Q: The site on the UPF0311 protein SZ64_09925, from Pseudomonadota, sets small nonpolar side chains among charged ones. How can a helical minibinder cover the first while accommodating the second?

Target: MRLELALEMQLTLGPRMHIHMDGYTRGAVLIEAGTFHGPGISGRIVPGSGGDFPLVQEDGNGRFESQYLLETDDGAFILKRSTGIRHAPPEVVAKLLAREDVDPASYYMRMTPRFEAPAGPYEWLNRTIFVGVGQRNPNGSLFHFWKVV

Starting binder: NEEKKRLLEILKKIVKALAKPQRALKKLRAGVASSGSGDKERIAAIDALLRPVNRALRGTFTLMEEIADSN

The predicted pose of the binder on its target:
């Protein structure tokens, strides 16, 4: 099997919120804005449609749990749900939290997005398995979603 | 913001100092657990040492995030 790049997505994230639990922290961040593009598909993230609610372990590594809406340039709405993993040594986590420019090769940030798309030109999203690669930037995240073919 | 940057530098140093005992205790725990039977008393003792280290790291990360999001 092969991986083919299907989507590039850039997000702008809002303020982070925390619920401090015994043994872990539940994070919450709403998505303020975003864009996506790929072969035959492009558009923006619907503001206010969702966010990411990661489970953050005591050592600062996290598991993503996200949901939000995409709107294509021609007006279709696509629901995205995703789970994923960020894993790094504590020193790298500290640099990421300090908003430093960190080499993406020094951390693991991978996810499995799933999509619900209407009938028409985007319907192929419903029948495709994806893997994603993410990286942080100062106010958000950049993702590349690869389809399994 | 010079003060924010200075505080984050201090906190990164604290994380670096805590990371060493964390790695050592995790390695020790893995060695004990891989013996097949697992020594419940030794694992519990290691976890009792690891818990405060993990708490300190979590608190440090939370404070770093709050400082980075301030202003």

A: The target offers a helical patch, including P90, A94, L97 and A98, bordered by acidic E58, D59, E91 and E100 and basic R16 and R99. The binder meets it with two helices. Every structure and outcome here comes from prediction, with no binding measured.

Q: The first trial is D69G, in binder helix 2, where the aspartate forms a salt bridge with target R99. What happens?

A: It ranks lower than the start, which remains the current lead. Glycine hardly reaches R99, and both the lost charge pair and glycine's poor helix propensity may contribute.

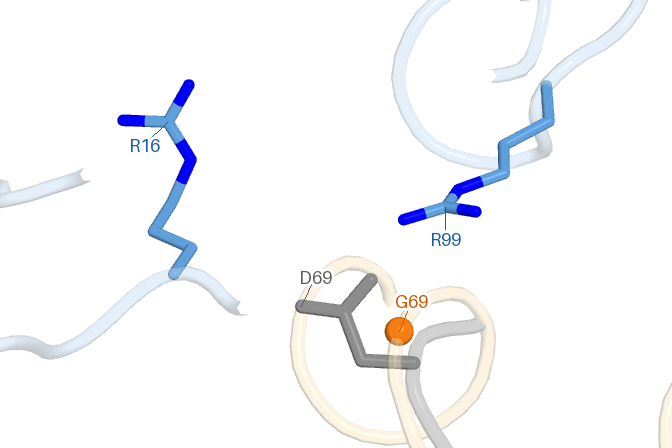
D69G near target R16 and R99, with the old side chain gray, the new one orange and target residues blue. Throughout, dashed lines are the polar contacts of just the one model drawn; the discussion ignores those that don't recur across predictions.

Q: What about Q22Y in helix 1? The glutamine only grazes target D59 and P90.

A: This ranks higher and becomes the current lead. Tyrosine lies against both residues and hydrogen-bonds to D59. Its ring probably suits the proline surface while its hydroxyl satisfies the carboxylate.

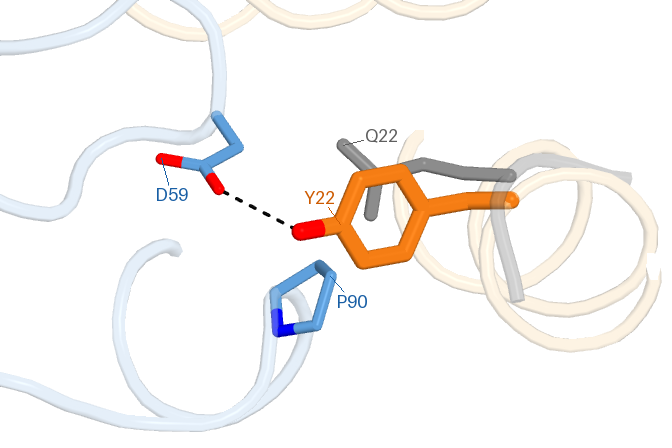
Q22Y with target D59 and P90.

Q: Next come R23K and R58L. Binder R23 pairs with target E91, while R58 bonds to the backbones of target M21 and E58 and to the E58 carboxylate.

A: The pair ranks worse and is dropped. Lysine keeps the E91 bridge, but leucine only rests against target V56, and binder Y22 loses target D59. Losing arginine's polar network is the likelier cause, though neither change is isolated.

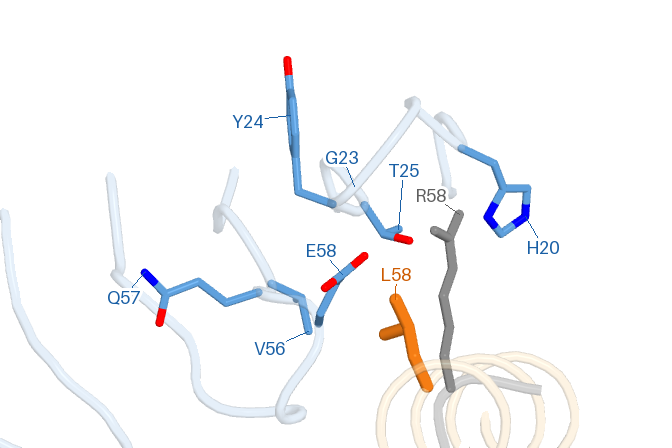
R58L with nearby target residues, including Y24, V56 and E58.

Q: And K12Y with E65M? Binder K12 bridges to target E100; E65 hydrogen-bonds to target H18, touches L97 and pairs with R99.

A: The result is a better predicted binder, and both changes join the current lead. Y12 covers target E91, A94 and K95, while M65 lies along R16, H18 and L97. Broader nonpolar contact may outweigh the lost salt bridges, but the credit cannot be divided.

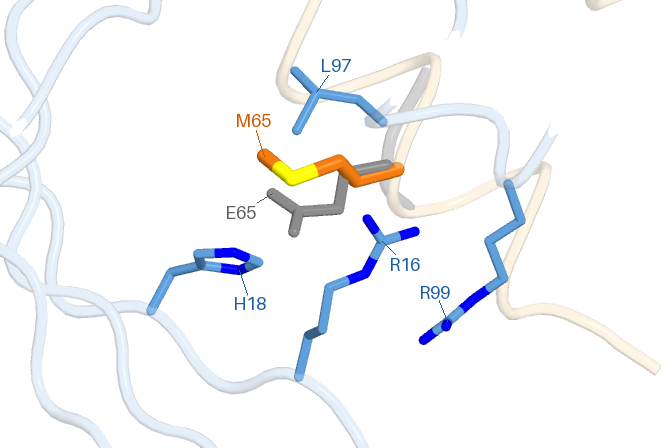
E65M with target R16, H18, L97 and R99.

Q: How do R23L and K26H fare? Binder R23 has its bridge to target E91, and K26 just brushes D59.

A: They rank far lower, and no reliable binding arrangement emerges. Removing two positive charges beside acidic target residues is a plausible cause.

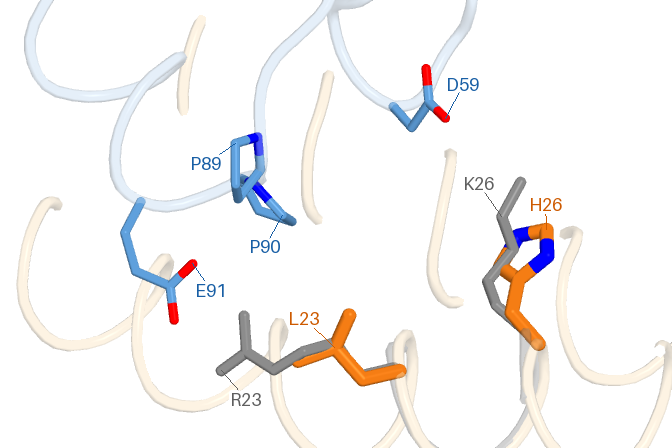
R23L and K26H overlaid on the earlier design's pose, near target D59, P90 and E91.

Q: R42M changes a helix 2 residue with no consistent target contact. What does it do?

A: It is predicted to be harmless, ranking about level, and is not kept. Methionine makes no lasting contact either, as expected away from the interface.

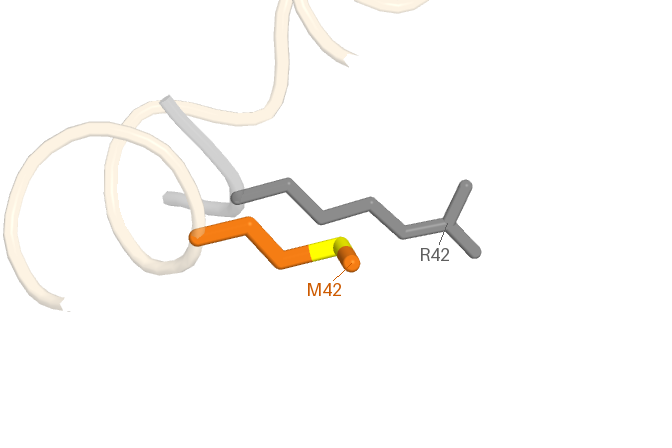
R42M, with no target residue near enough to draw.

Q: Binder A68 sits against target A98. What about A68N?

A: That is a poorer predicted binder. Asparagine still touches A98, but binder L8 no longer does. A larger, polar group may fit this nonpolar spot badly.

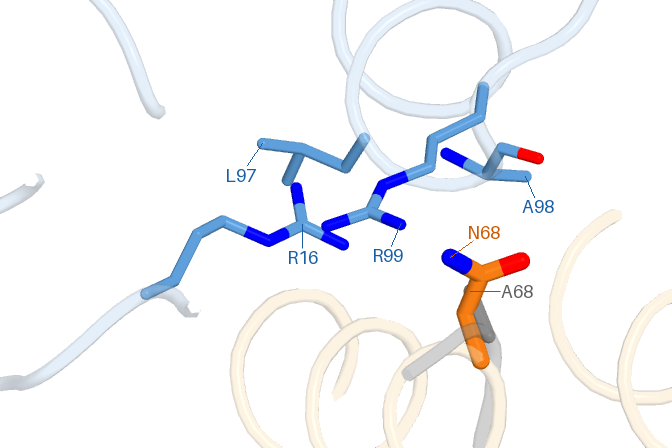
A68N with target R16, L97, A98 and R99.

Q: Now F61N with D69F. Binder F61 spans target D59, G60, P90, V93, A94 and L97, and D69 pairs with R16 and R99.

A: This ranks far worse, leaving the binder's placement uncertain. A broad ring contact and two salt bridges are given up together, so this trial cannot assign the blame.

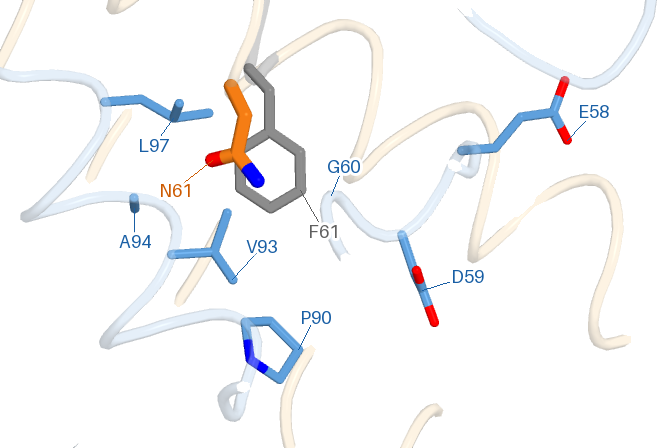
F61N overlaid on the earlier design's pose, near target residues including P90, V93 and L97.

Q: What of Y22L with M65F? Binder Y22 holds target D59 and P90, while M65 touches R16, H18 and L97.

A: Together they are predicted to be very harmful. The binder shifts, and neither new residue keeps a stable contact. Leucine cannot hydrogen-bond to D59, and a rigid ring may not fit where methionine bends; either could be responsible.

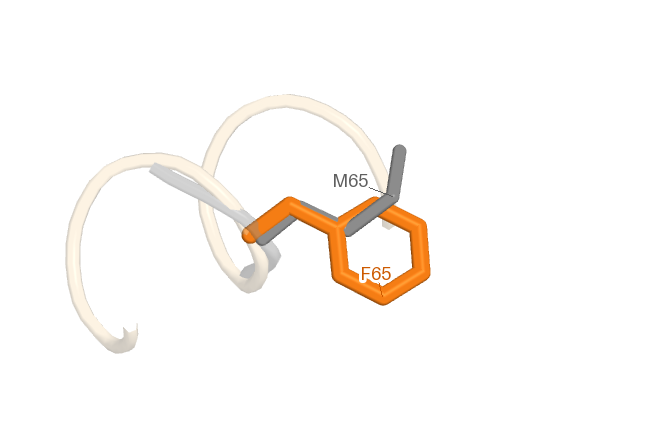
M65F, with the old binder overlaid on the new pose and no target residue close enough to show.

Q: Y22Q restores the original residue in place of the tyrosine on target D59 and P90. How does it compare?

A: It ranks lower. Glutamine again only skims both residues, and a new bridge from binder K26 to target D59 does not make up the difference. This supports a real role for tyrosine in the model.

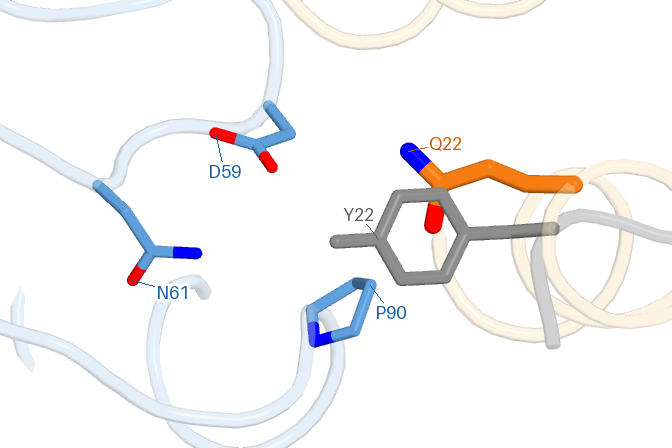
Y22Q with target D59, N61 and P90.

Q: Then L57W and M64L, both in helix 2? L57 touches target D59 and P90, and M64 touches A94.

A: The variant is a much poorer predicted binder, with no dependable placement. Tryptophan may crowd the space by P90, although the leucine's share is unknown.

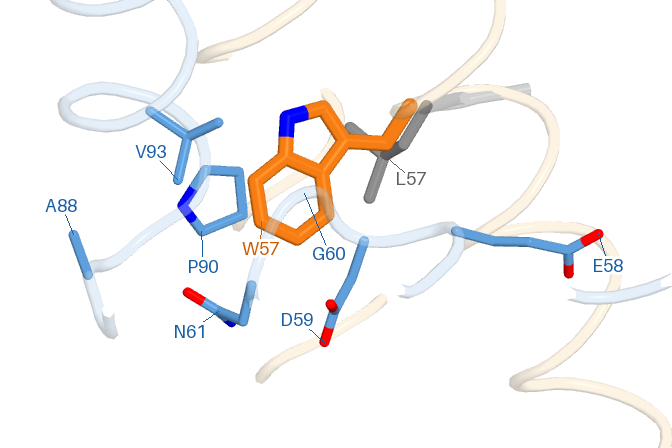
L57W overlaid on the earlier design's pose, near target residues including D59, P90 and V93.

Q: What about K26F and R51S? Binder K26 is marginally in touch with target D59, and R51 with D22 and E58.

A: They rank far lower, and the model cannot place the binder with confidence. Such faint contacts explain little, though both changes remove positive charge near an acidic surface.

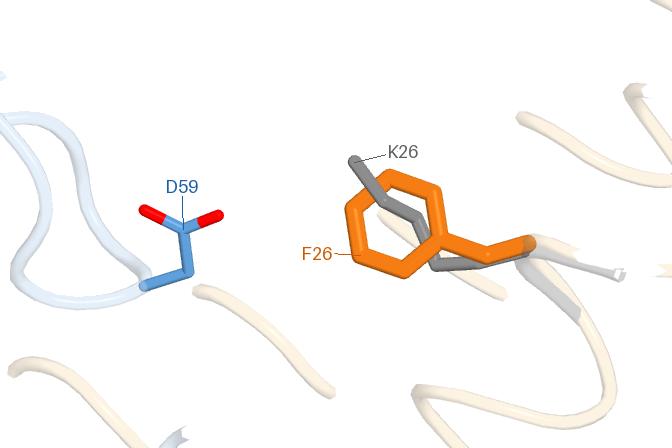
K26F overlaid on the earlier design's pose, beside target D59.

Q: R58I comes with A68W. Binder R58 has its bonds to target M21 and E58, and A68 rests on A98.

A: This ranks far worse, with no trustworthy complex. Isoleucine cannot supply arginine's side-chain bonds, and tryptophan may be too bulky beside A98, but their effects are not separated.

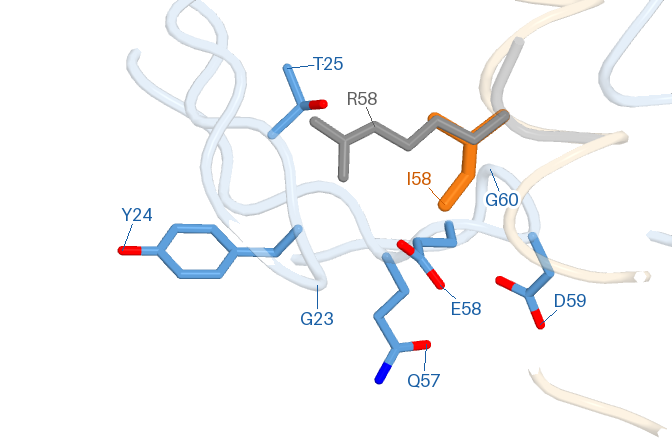
R58I overlaid on the earlier design's pose, near target residues including Y24, E58 and D59.

Q: And M64I, where the methionine touches only target A94?

A: It is predicted to be helpful and enters the current lead. Isoleucine reaches target A94, L97 and A98, so its branched shape seems to fit this helix face. Binder Y12 also leaves target E91, gaining A98 and a hydrogen bond to E100.

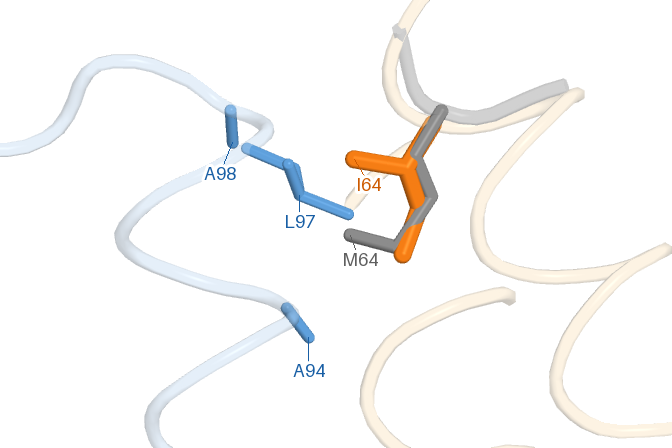
M64I with target A94, L97 and A98.

Q: In this lead, binder K26 forms a salt bridge with target D59. What does K26R do?

A: It ranks about the same and is not adopted. Arginine scarcely touches D59, suggesting that this particular bridge is dispensable, at least while the positive charge remains.

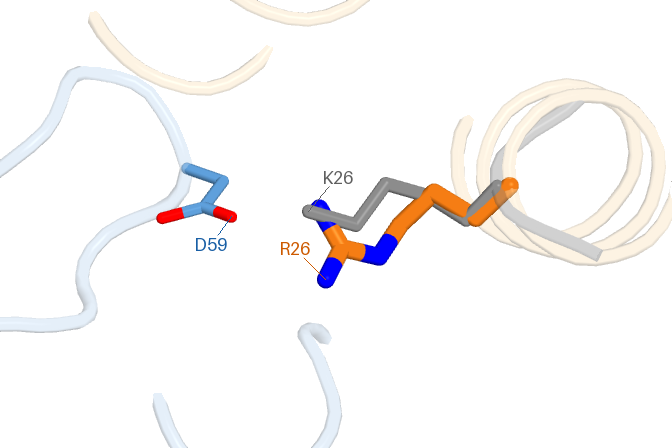
K26R beside target D59.

Q: M65D replaces the methionine lying on target R16, H18 and L97. What follows?

A: The design ranks worse. Aspartate pairs with R16, hydrogen-bonds to H18 and still touches L97, but binder D69 loses its own bridge to R16. The two acids may compete, and a short charged group probably covers L97 less well.

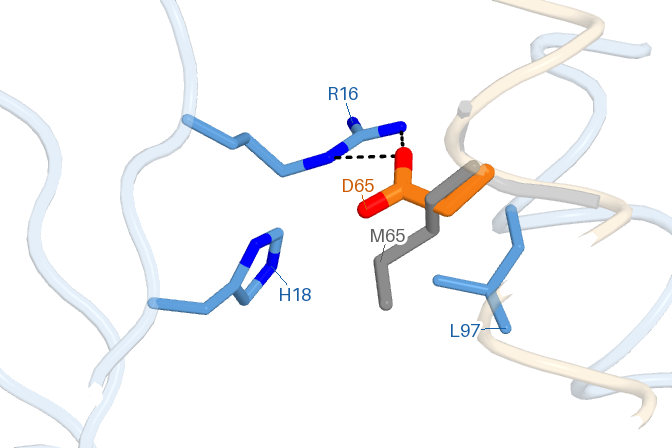
M65D with target R16, H18 and L97.

Q: What about Y12W? The tyrosine covers target A94, K95, A98 and E100, hydrogen-bonding to the last.

A: It gives a poorer predicted binder. Tryptophan keeps only K95, and binder L8 loses target A98. The larger ring apparently cannot settle in the same place, and it lacks the hydroxyl.

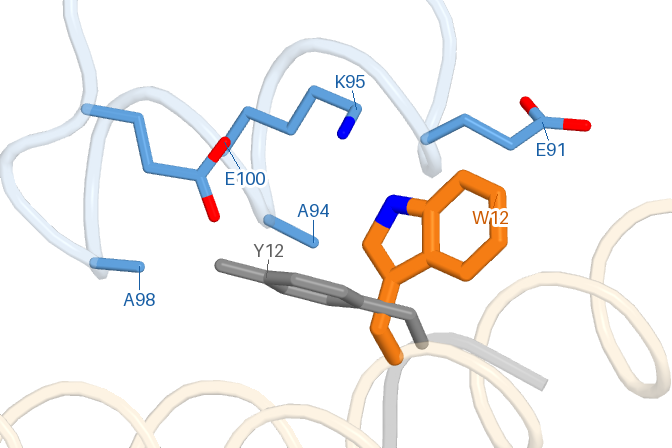
Y12W with target E91, A94, K95, A98 and E100.

Q: And F61N alone, replacing the ring that spans target D59, G60, P90, V93, A94 and L97?

A: It ranks about level, so the current lead stays. Asparagine touches only L97, and the contacts do not explain why so much can be lost. The earlier paired result may therefore reflect D69F or the combination, although that design also lacked I64.

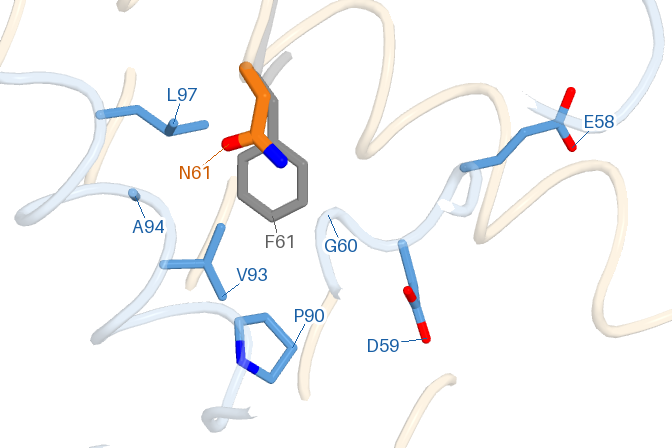
F61N with target residues including D59, P90, V93 and L97.

Q: Which design is best overall?

A: The one carrying K12Y, Q22Y, M64I and E65M. It ranks far higher than the start, and its interface is predicted with confidence.

Final binder: NEEKKRLLEILYKIVKALAKPYRALKKLRAGVASSGSGDKERIAAIDALLRPVNRALRGTFTLIMEIADSN

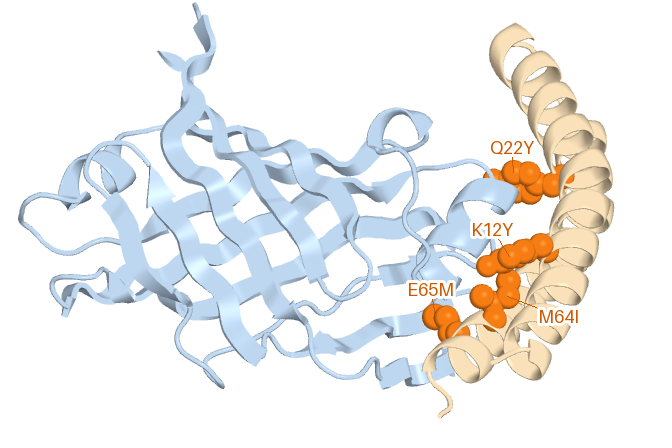
The final complex, with the target pale blue, the binder pale orange and side chains that differ from the start as orange spheres.

Q: What does this target want from a binder?

A: The predictions favor well-fitted nonpolar cover of the target helix, with polar bonds around its edge. That means binder Y22 against target P90 and D59, Y12 reaching from A94 to E100, branched I64 on A94, L97 and A98, flexible M65 by H18 and L97, and small A68 beside A98. Binder F61 touches much of the site but tolerates asparagine in the final design.

At the rim, they favor binder D69 facing target R16 and R99 and, on evidence from paired changes only, R58 at target E58 and positive residues at 23 and 26 near target E91 and D59. They disfavor tryptophan at 12, glutamine at 22, aspartate at 65, asparagine at 68 and glycine at 69. Bulky rings at 57, 65, 68 and 69 are also suspect, though each appears only alongside another change.